Researcher: A charged glutamate sits beside oily methionine and leucine side chains at this site on the target, a mammalian barrier-to-autointegration factor-like protein. The binder is a nanobody.

Target sequence: MDDMSPRLRAFLSEPIGEKDVAWVDGISRELAINLVTKGFNKAYVLLGQFLLMHKNEAEFQRWIICCCGATECEARQSSTCLKEWCSCFL

Starting nanobody: EVQLVESGGGLVQPGGSLTLSCAASGSTYSIKVMAWYRQAPGKKRELVAGIKRGGTTEYADSVKGRFTISRDNAKNSVYLQMNSLRAEDTAVYYCAVKLYGSDLYSHWGQGTLVTVSS

The two are predicted to dock like this:
């Protein structure tokens, strides 16, 4: 049985609302600061970026690493979080 | 593990109505999509309706306007309201779920028979 992390479970349990970007699984404190600086202060803004990329996880991961300073682990975790949220709510 | 129990099947006259229910138990927080499939004698199993955790629905063209899927997340249950039933709706109806991390329906109920006949 695959267990979801507590952070991922919490994010997937309700609509995205007005949550800060740091609520997205995989977003460290340092990455969140960088994202806020670049205008991605809310989870829904980051979701918007993911949607603009047509839910392409590899493209999103490359972008968040290259342009936002994410580690590979952060990129993978955050893209999984957003993908699974879409399959639950959209 | 997730277990699914269907109920509500039976014999009904053409034009009649019937409500199917499916209750899920076990690791229900991992369920993202609940759906109804049906299989008529000699035919392939087909999607009837599906509903995501957030409420988004989809329907087979053959049942649109007649069937309504709904979901009670607190009870981990899915319902299929079937109205204006026709002989062609006669089938075994199965409850199915997609779990977190998968794009496939991995868990299925035992099926409940719906017969539409005069």
């Amino acid at each position: 049985m695959d267990d979801m992390s507590p952070r991922l479970r919490a994010f997937l349990s309700e609509p995205i609302g007005e949550k800060d970007v740091a609520w997205v699984d995989g977003i460290s404190r340092e990455l969140a600061i960088n994202l806020v600086t670049k205008g991605f202060n809310k989870a829904y803004v980051l979701l918007g970026q993911f949607l603009l990329m047509h839910k392409n996880e590899a493209e999103f991961q490359r972008w968040i690493i290259c342009c936002c300073g994410a580690t590979e682990c952060e990129a993978r975790q955050s893209s999984t979080c957003l993908k699974e949220w879409c399959s639950c709510f959209l | 593990e997730v277990q699914l129990v269907e109920s509500g099947g039976g014999l009904v006259q053409p034009g009649g109505s019937l409500t199917l229910s499916c209750a899920a138990s076990g690791s229900t927080y991992s369920i993202k999509v609940m759906a109804w499939y049906r299989q008529a004698p000699g035919k392939k199993r087909e999607l009837v309706a599906g509903i995501k955790r957030g409420g988004t629905t989809e329907y087979a063209d053959s049942v649109k306007g007649r069937f309504t899927i709904s979901r009670d997340n607190a009870k981990n249950s899915v319902y299929l309201q079937m109205n204006s039933l026709r002989a062609e709706d006669t089938a075994v109806y199965y409850c199915a779920v997609k779990l977190y991390g998968s794009d496939l329906y991995s868990h299925w109920g035992q099926g409940t028979l719906v017969t539409v006949s005069s």

How do they meet?

Modeller: Every structure and outcome here is computed rather than measured, with binding judged by how a model scores the interface. Numbering runs sequentially along each chain, without an antibody scheme. That glutamate is target E84, and the nanobody's CDR loops cover a site formed by both ends of the target chain.

Researcher: In the binder's CDR3, G101 just brushes target E84. What does G101N do?

Modeller: Predicted affinity falls relative to the starting design, which remains the current lead. The variant has no reliable placement on the target, so contacts cannot explain the loss.

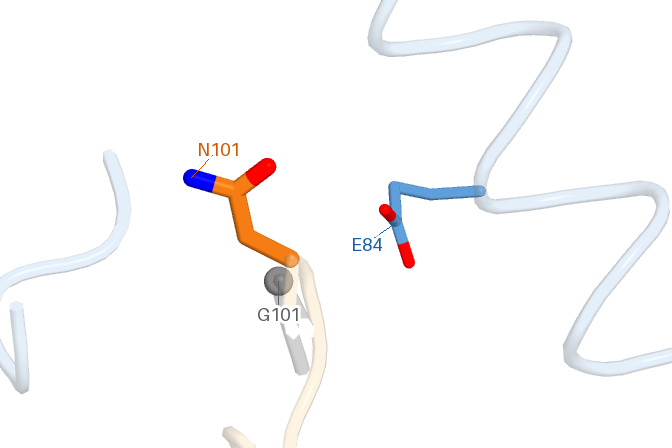
G101N near target E84, with the old residue in gray, the new side chain in orange and the target in blue. These views use one predicted model apiece and draw its polar contacts as dashes; the text follows the consensus of the predictions, so the two can differ.

Researcher: Y29 in CDR1 rests against target M4 and R9. What about Y29R?

Modeller: It underperforms in silico, and its pose is uncertain. Arginine probably gives up aromatic packing while bringing a positive charge near target R9.

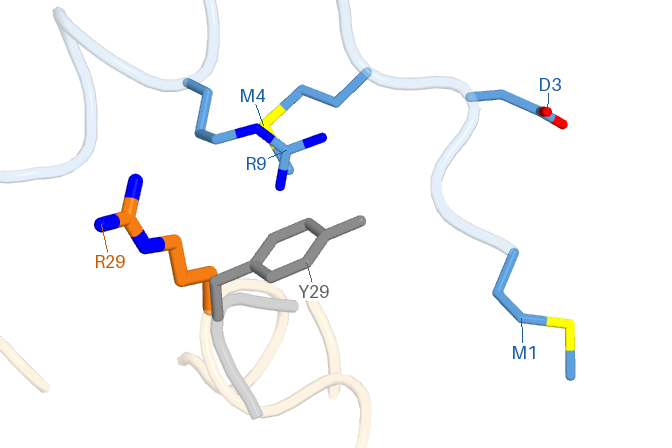
Y29R with target M1, D3, M4 and R9.

Researcher: S27, also in CDR1, has no lasting contact with the target. How does S27F fare?

Modeller: It is inferior by the score, with no dependable pose. A bulky ring might disturb the loop, but there is no lost contact to blame.

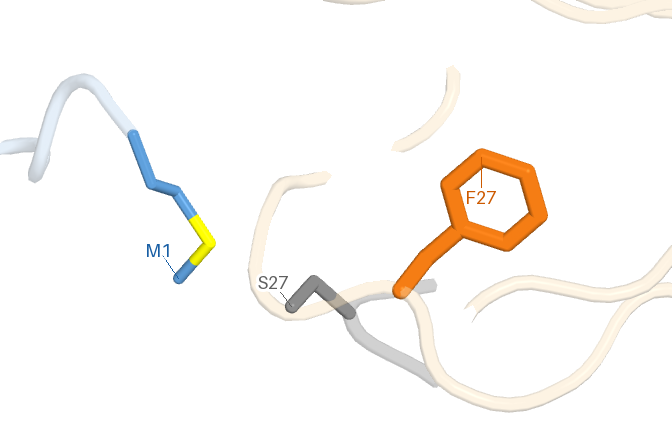
S27F laid onto the earlier design's pose, near target M1.

Researcher: R53 in CDR2 hydrogen-bonds to the backbone of target L12, and its own backbone bonds to that of target C88. What happens with R53I?

Modeller: Predicted affinity falls, and the docking becomes doubtful. Isoleucine's side chain cannot donate a hydrogen bond, which may cost the link to L12.

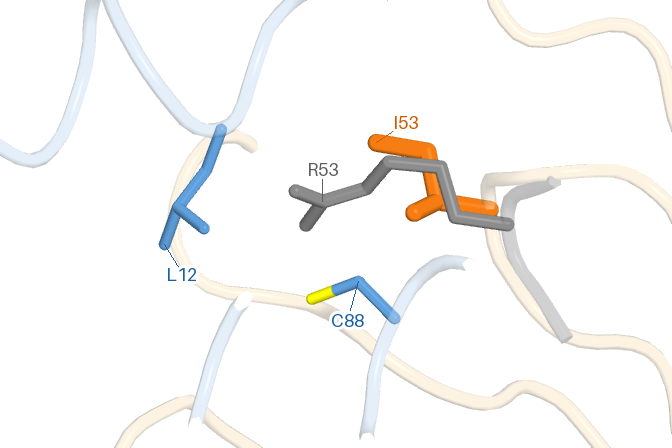
R53I with target L12 and C88.

Researcher: Its neighbour K52 lies against target C88 and L90. And K52L?

Modeller: That variant underperforms in silico and cannot be placed with confidence. Although those partners are hydrophobic, branched leucine may lack the reach or charged tip useful at the target's C-terminus.

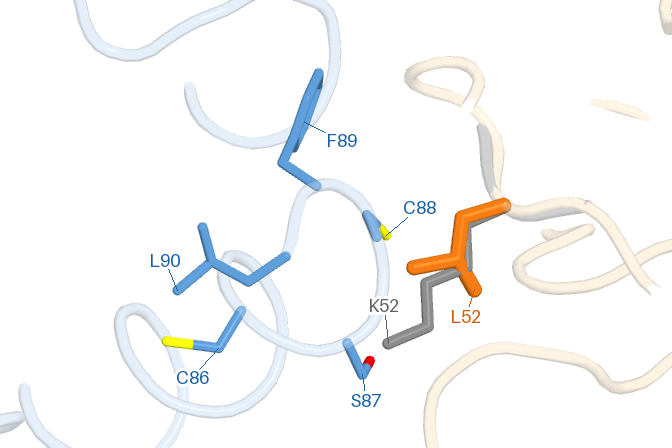
K52L laid onto the earlier design's pose, with target residues C86 through L90.

Researcher: Y100 in CDR3 nestles among target M4, L8, L12 and E84. What comes of Y100R?

Modeller: It is inferior by the score, and no trustworthy pose emerges. Arginine could in principle pair with E84, but the rest of this patch is nonpolar and probably accommodates a charge poorly.

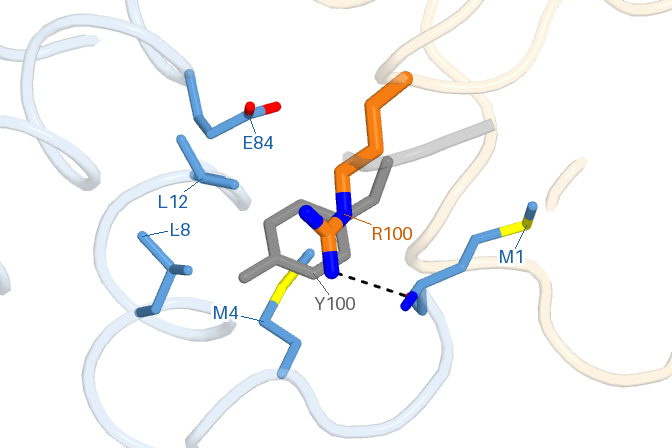
Y100R with target M1, M4, L8, L12 and E84.

Researcher: Back at binder G101, with its light touch on target E84, what does G101R do?

Modeller: Predicted affinity rises, and this variant becomes the current lead. R101 forms a salt bridge with target D2, and its backbone hydrogen-bonds to E84. Arginine's length and charge likely let it reach the target's acidic N-terminal loop, as asparagine could not.

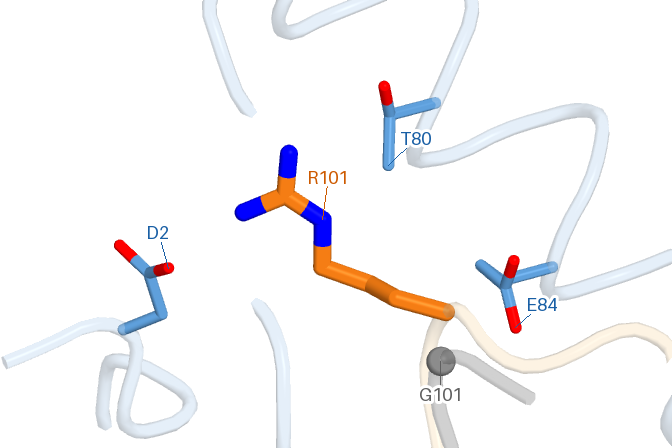
G101R with target D2, T80 and E84.

Researcher: In that lead, K32 of CDR1 makes a salt bridge with target E84 and leans on S87 and C88. How does K32Q compare?

Modeller: It underperforms by a wide margin in silico, leaving the pose unresolved. Glutamine is polar but neutral, so the loss suggests that the charge pairing with E84 matters greatly.

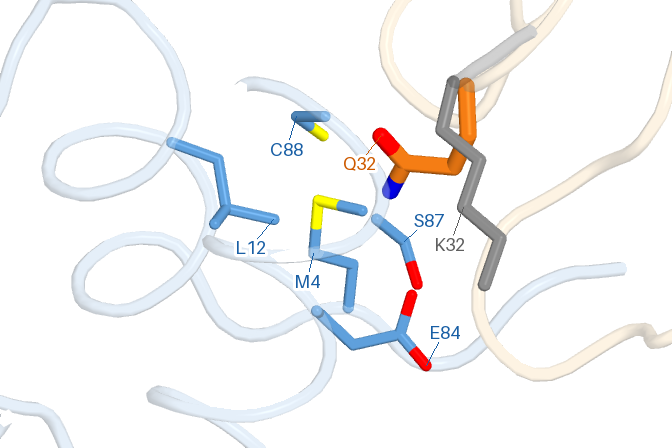
K32Q with target M4, L12, E84, S87 and C88.

Researcher: Next to it, binder V33 only grazes target S87. What about V33N?

Modeller: Predicted affinity is about unchanged, and the lead keeps valine. Asparagine grazes S87 too, so neither side chain seems to contribute much directly.

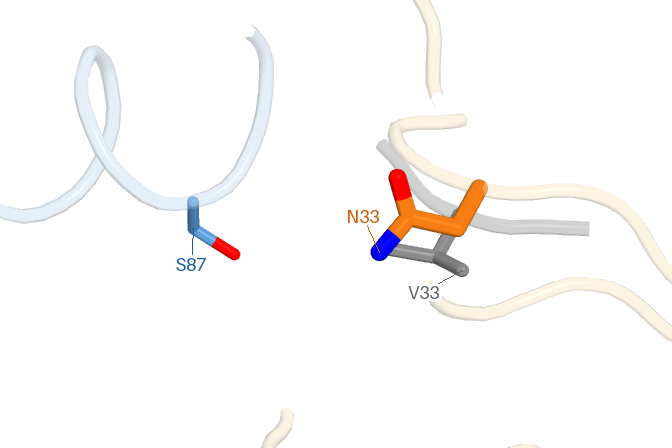
V33N beside target S87.

Researcher: D103 in CDR3 forms a salt bridge with target K83. What follows from D103P?

Modeller: Predicted affinity falls sharply, with no convincing placement. Proline removes the negative charge and restricts the backbone, and either could be responsible.

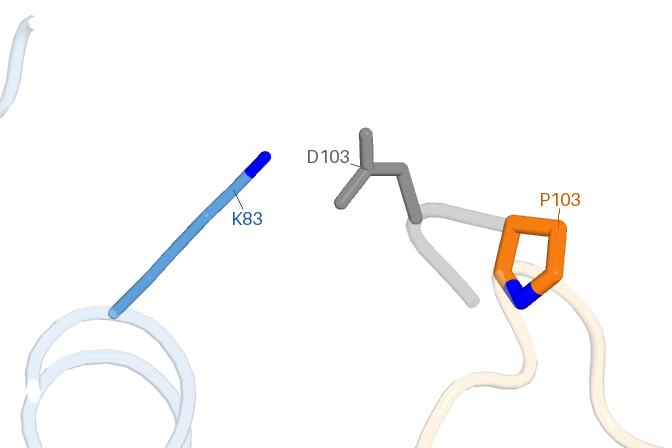
D103P beside target K83.

Researcher: Binder R53 still bonds to the backbone of target L12 and rests on C88. How does R53M do?

Modeller: It is inferior to the current lead by the score, and its position is uncertain. Methionine is long and flexible, yet loses as isoleucine does, which points to a role for arginine's polar, charged tip.

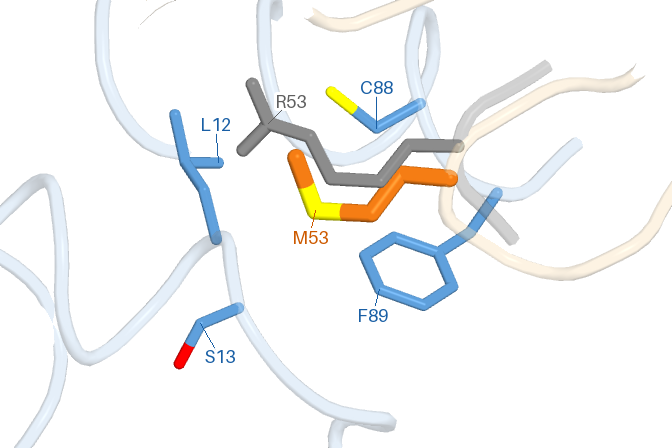
R53M with target L12, S13, C88 and F89.

Researcher: S30 in CDR1 makes glancing contact with target M4. What does S30R bring?

Modeller: It strongly outperforms in silico, so the current lead now carries G101R+S30R. R30 only skims target M1 and M4, while binder R101 gains packing against target T80. These contacts hardly explain so large a gain, though attraction to nearby target D2 and D3 may contribute.

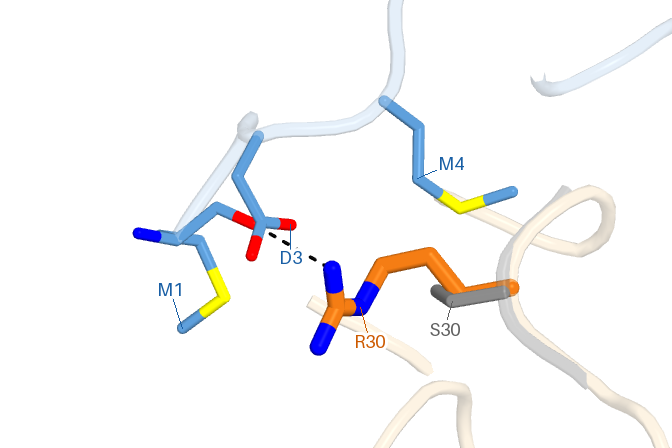
S30R with target M1, D3 and M4.

Researcher: Binder Y100 now touches target D3 as well as M4, L8, L12 and E84. What about Y100N?

Modeller: Predicted affinity falls steeply. N100 keeps M4 and hydrogen-bonds to E84, but loses D3 and both leucines. Binder R101 shifts its packing from target T80 to E84, and binder T56 loses a hydrogen bond to the backbone of target F89. The new polar bond apparently cannot replace the ring's broad coverage.

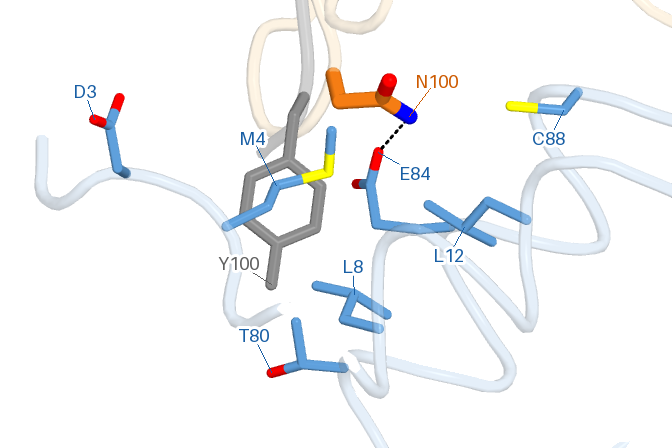
Y100N with target residues including M4, L8, L12 and E84.

Researcher: And V33P, where the binder's valine lightly meets target S87?

Modeller: By the score it is far inferior, with no settled pose. Since asparagine is tolerated here, the likely trouble is proline's backbone, which is constrained and lacks an amide hydrogen. It might displace neighbouring K32.

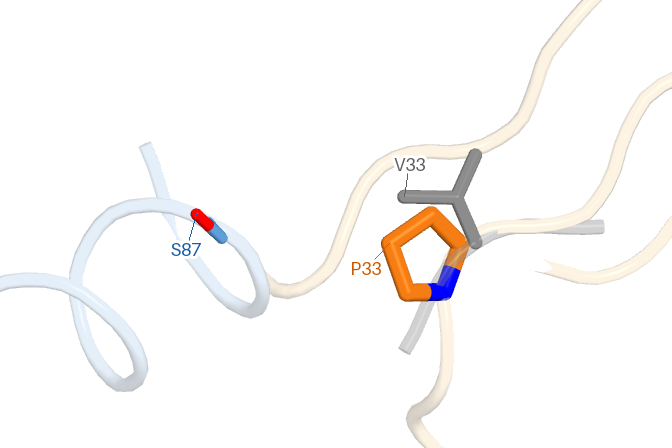
V33P laid onto the earlier design's pose, beside target S87.

Researcher: L104 in CDR3 has no consistent target contact. What does L104D do?

Modeller: Predicted affinity rises, making G101R+S30R+L104D the current lead. D104 has no steady partner on the target either, but binder Y29 gains contact with target D2. The effect looks indirect, perhaps through loop conformation.

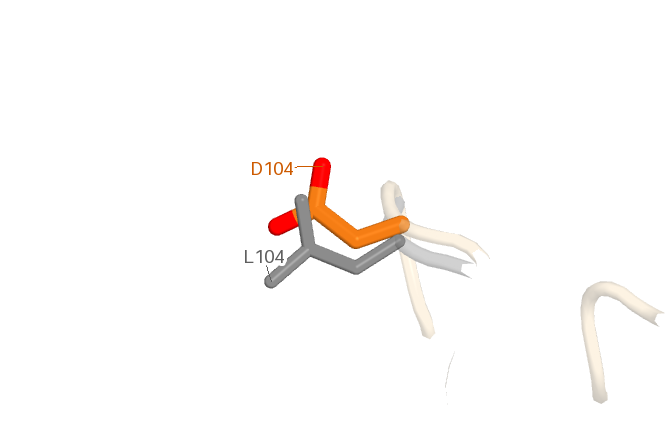
L104D, with no target residue close enough to be drawn.

Researcher: T56 in CDR2 hydrogen-bonds to the backbone of target F89. How does T56M compare?

Modeller: The two are roughly level by the score, so threonine stays. Methionine gives up the bond and only brushes target F89 and L90, suggesting that this bond is dispensable.

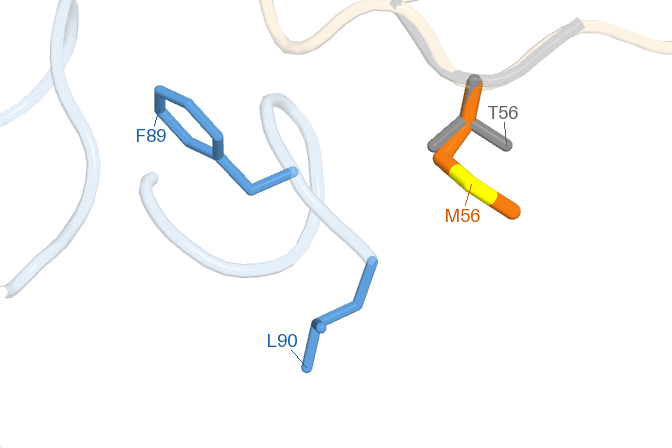
T56M with target F89 and L90.

Researcher: Binder Y100 still spans target D3, M4, L8, L12 and E84. What happens with Y100L?

Modeller: It underperforms heavily in silico. Leucine retains only M4 and L12. Binder R30 also loses the salt bridge to target D3 and the packing against M4 that it has in the current lead, and binder R53 loses target S13. Hydrophobicity alone seems insufficient, and the ring may help seat the other loops.

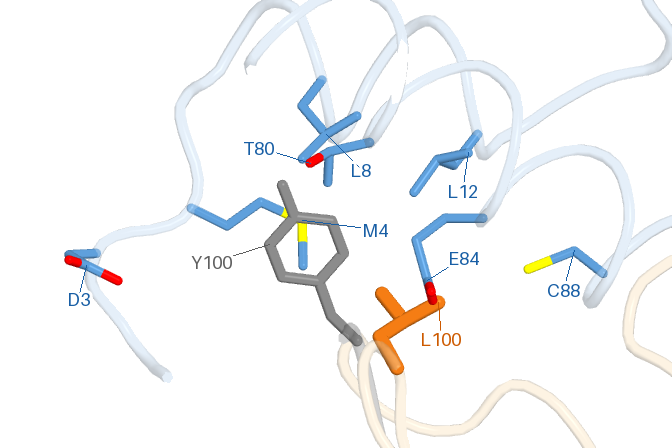
Y100L with target residues including D3, M4, L8 and L12.

Researcher: And Y100V, replacing that tyrosine on the same patch?

Modeller: Predicted affinity falls, though less than with leucine. Valine touches target M4, L12 and E84. Binder K52 and T56 lose their bonds to the backbones of target L90 and F89, and binder R53 loses target S13. In exchange, T56 settles against target L90 and binder R101 bonds to the backbone of target D3, which may partly offset the missing ring.

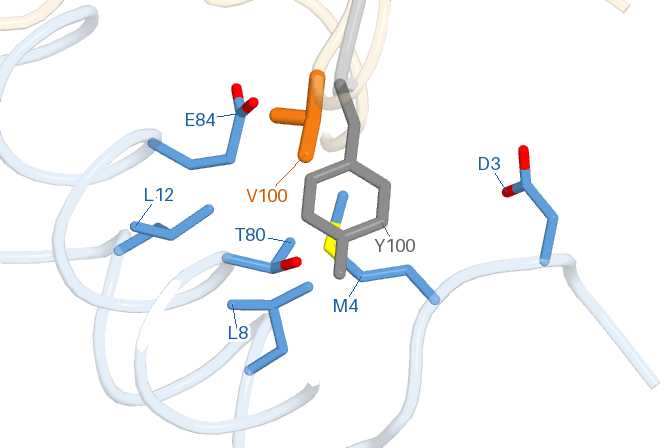
Y100V with target D3, M4, L8, L12, T80 and E84.

Researcher: Which design comes out best overall?

Modeller: The one carrying G101R+S30R+L104D. It is far superior to the start by the score, and its interface is predicted with confidence.

Final nanobody: EVQLVESGGGLVQPGGSLTLSCAASGSTYRIKVMAWYRQAPGKKRELVAGIKRGGTTEYADSVKGRFTISRDNAKNSVYLQMNSLRAEDTAVYYCAVKLYRSDDYSHWGQGTLVTVSS

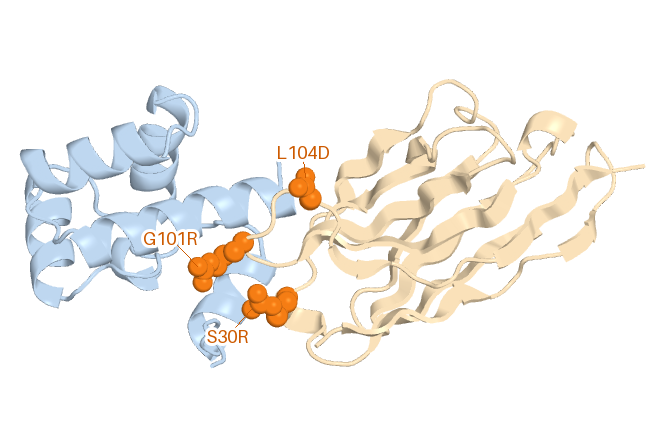
The whole final complex, with the target in pale blue, the binder in pale orange and the side chains of G101R+S30R+L104D as orange spheres.

Researcher: What does this target want from a binder?

Modeller: The predictions favor tyrosine at binder position 100, covering target M4, L8 and L12, with complementary charges around it. Binder K32 pairs with target E84, and binder D103 with target K83. Arginines at binder positions 30 and 101 suit the acidic N-terminal loop, both pairing with target D3 in the final model.

They also favor keeping the binder's aromatic Y29 against target M4 and R9, and its long, basic K52 and R53, which bond to the target backbone at L90 and L12. Aspartate is preferred to leucine at binder position 104, apparently indirectly, while position 33 tolerates asparagine and 56 tolerates methionine.

On the binder, they disfavor smaller or charged replacements for Y100, neutralizing K32, hydrophobic swaps at 52 and 53, and proline at 33 or 103, along with S27F and G101N. Positive charge needs careful placement, since arginine raises predicted affinity at 30 and 101 but lowers it right next door, at 29 and 100.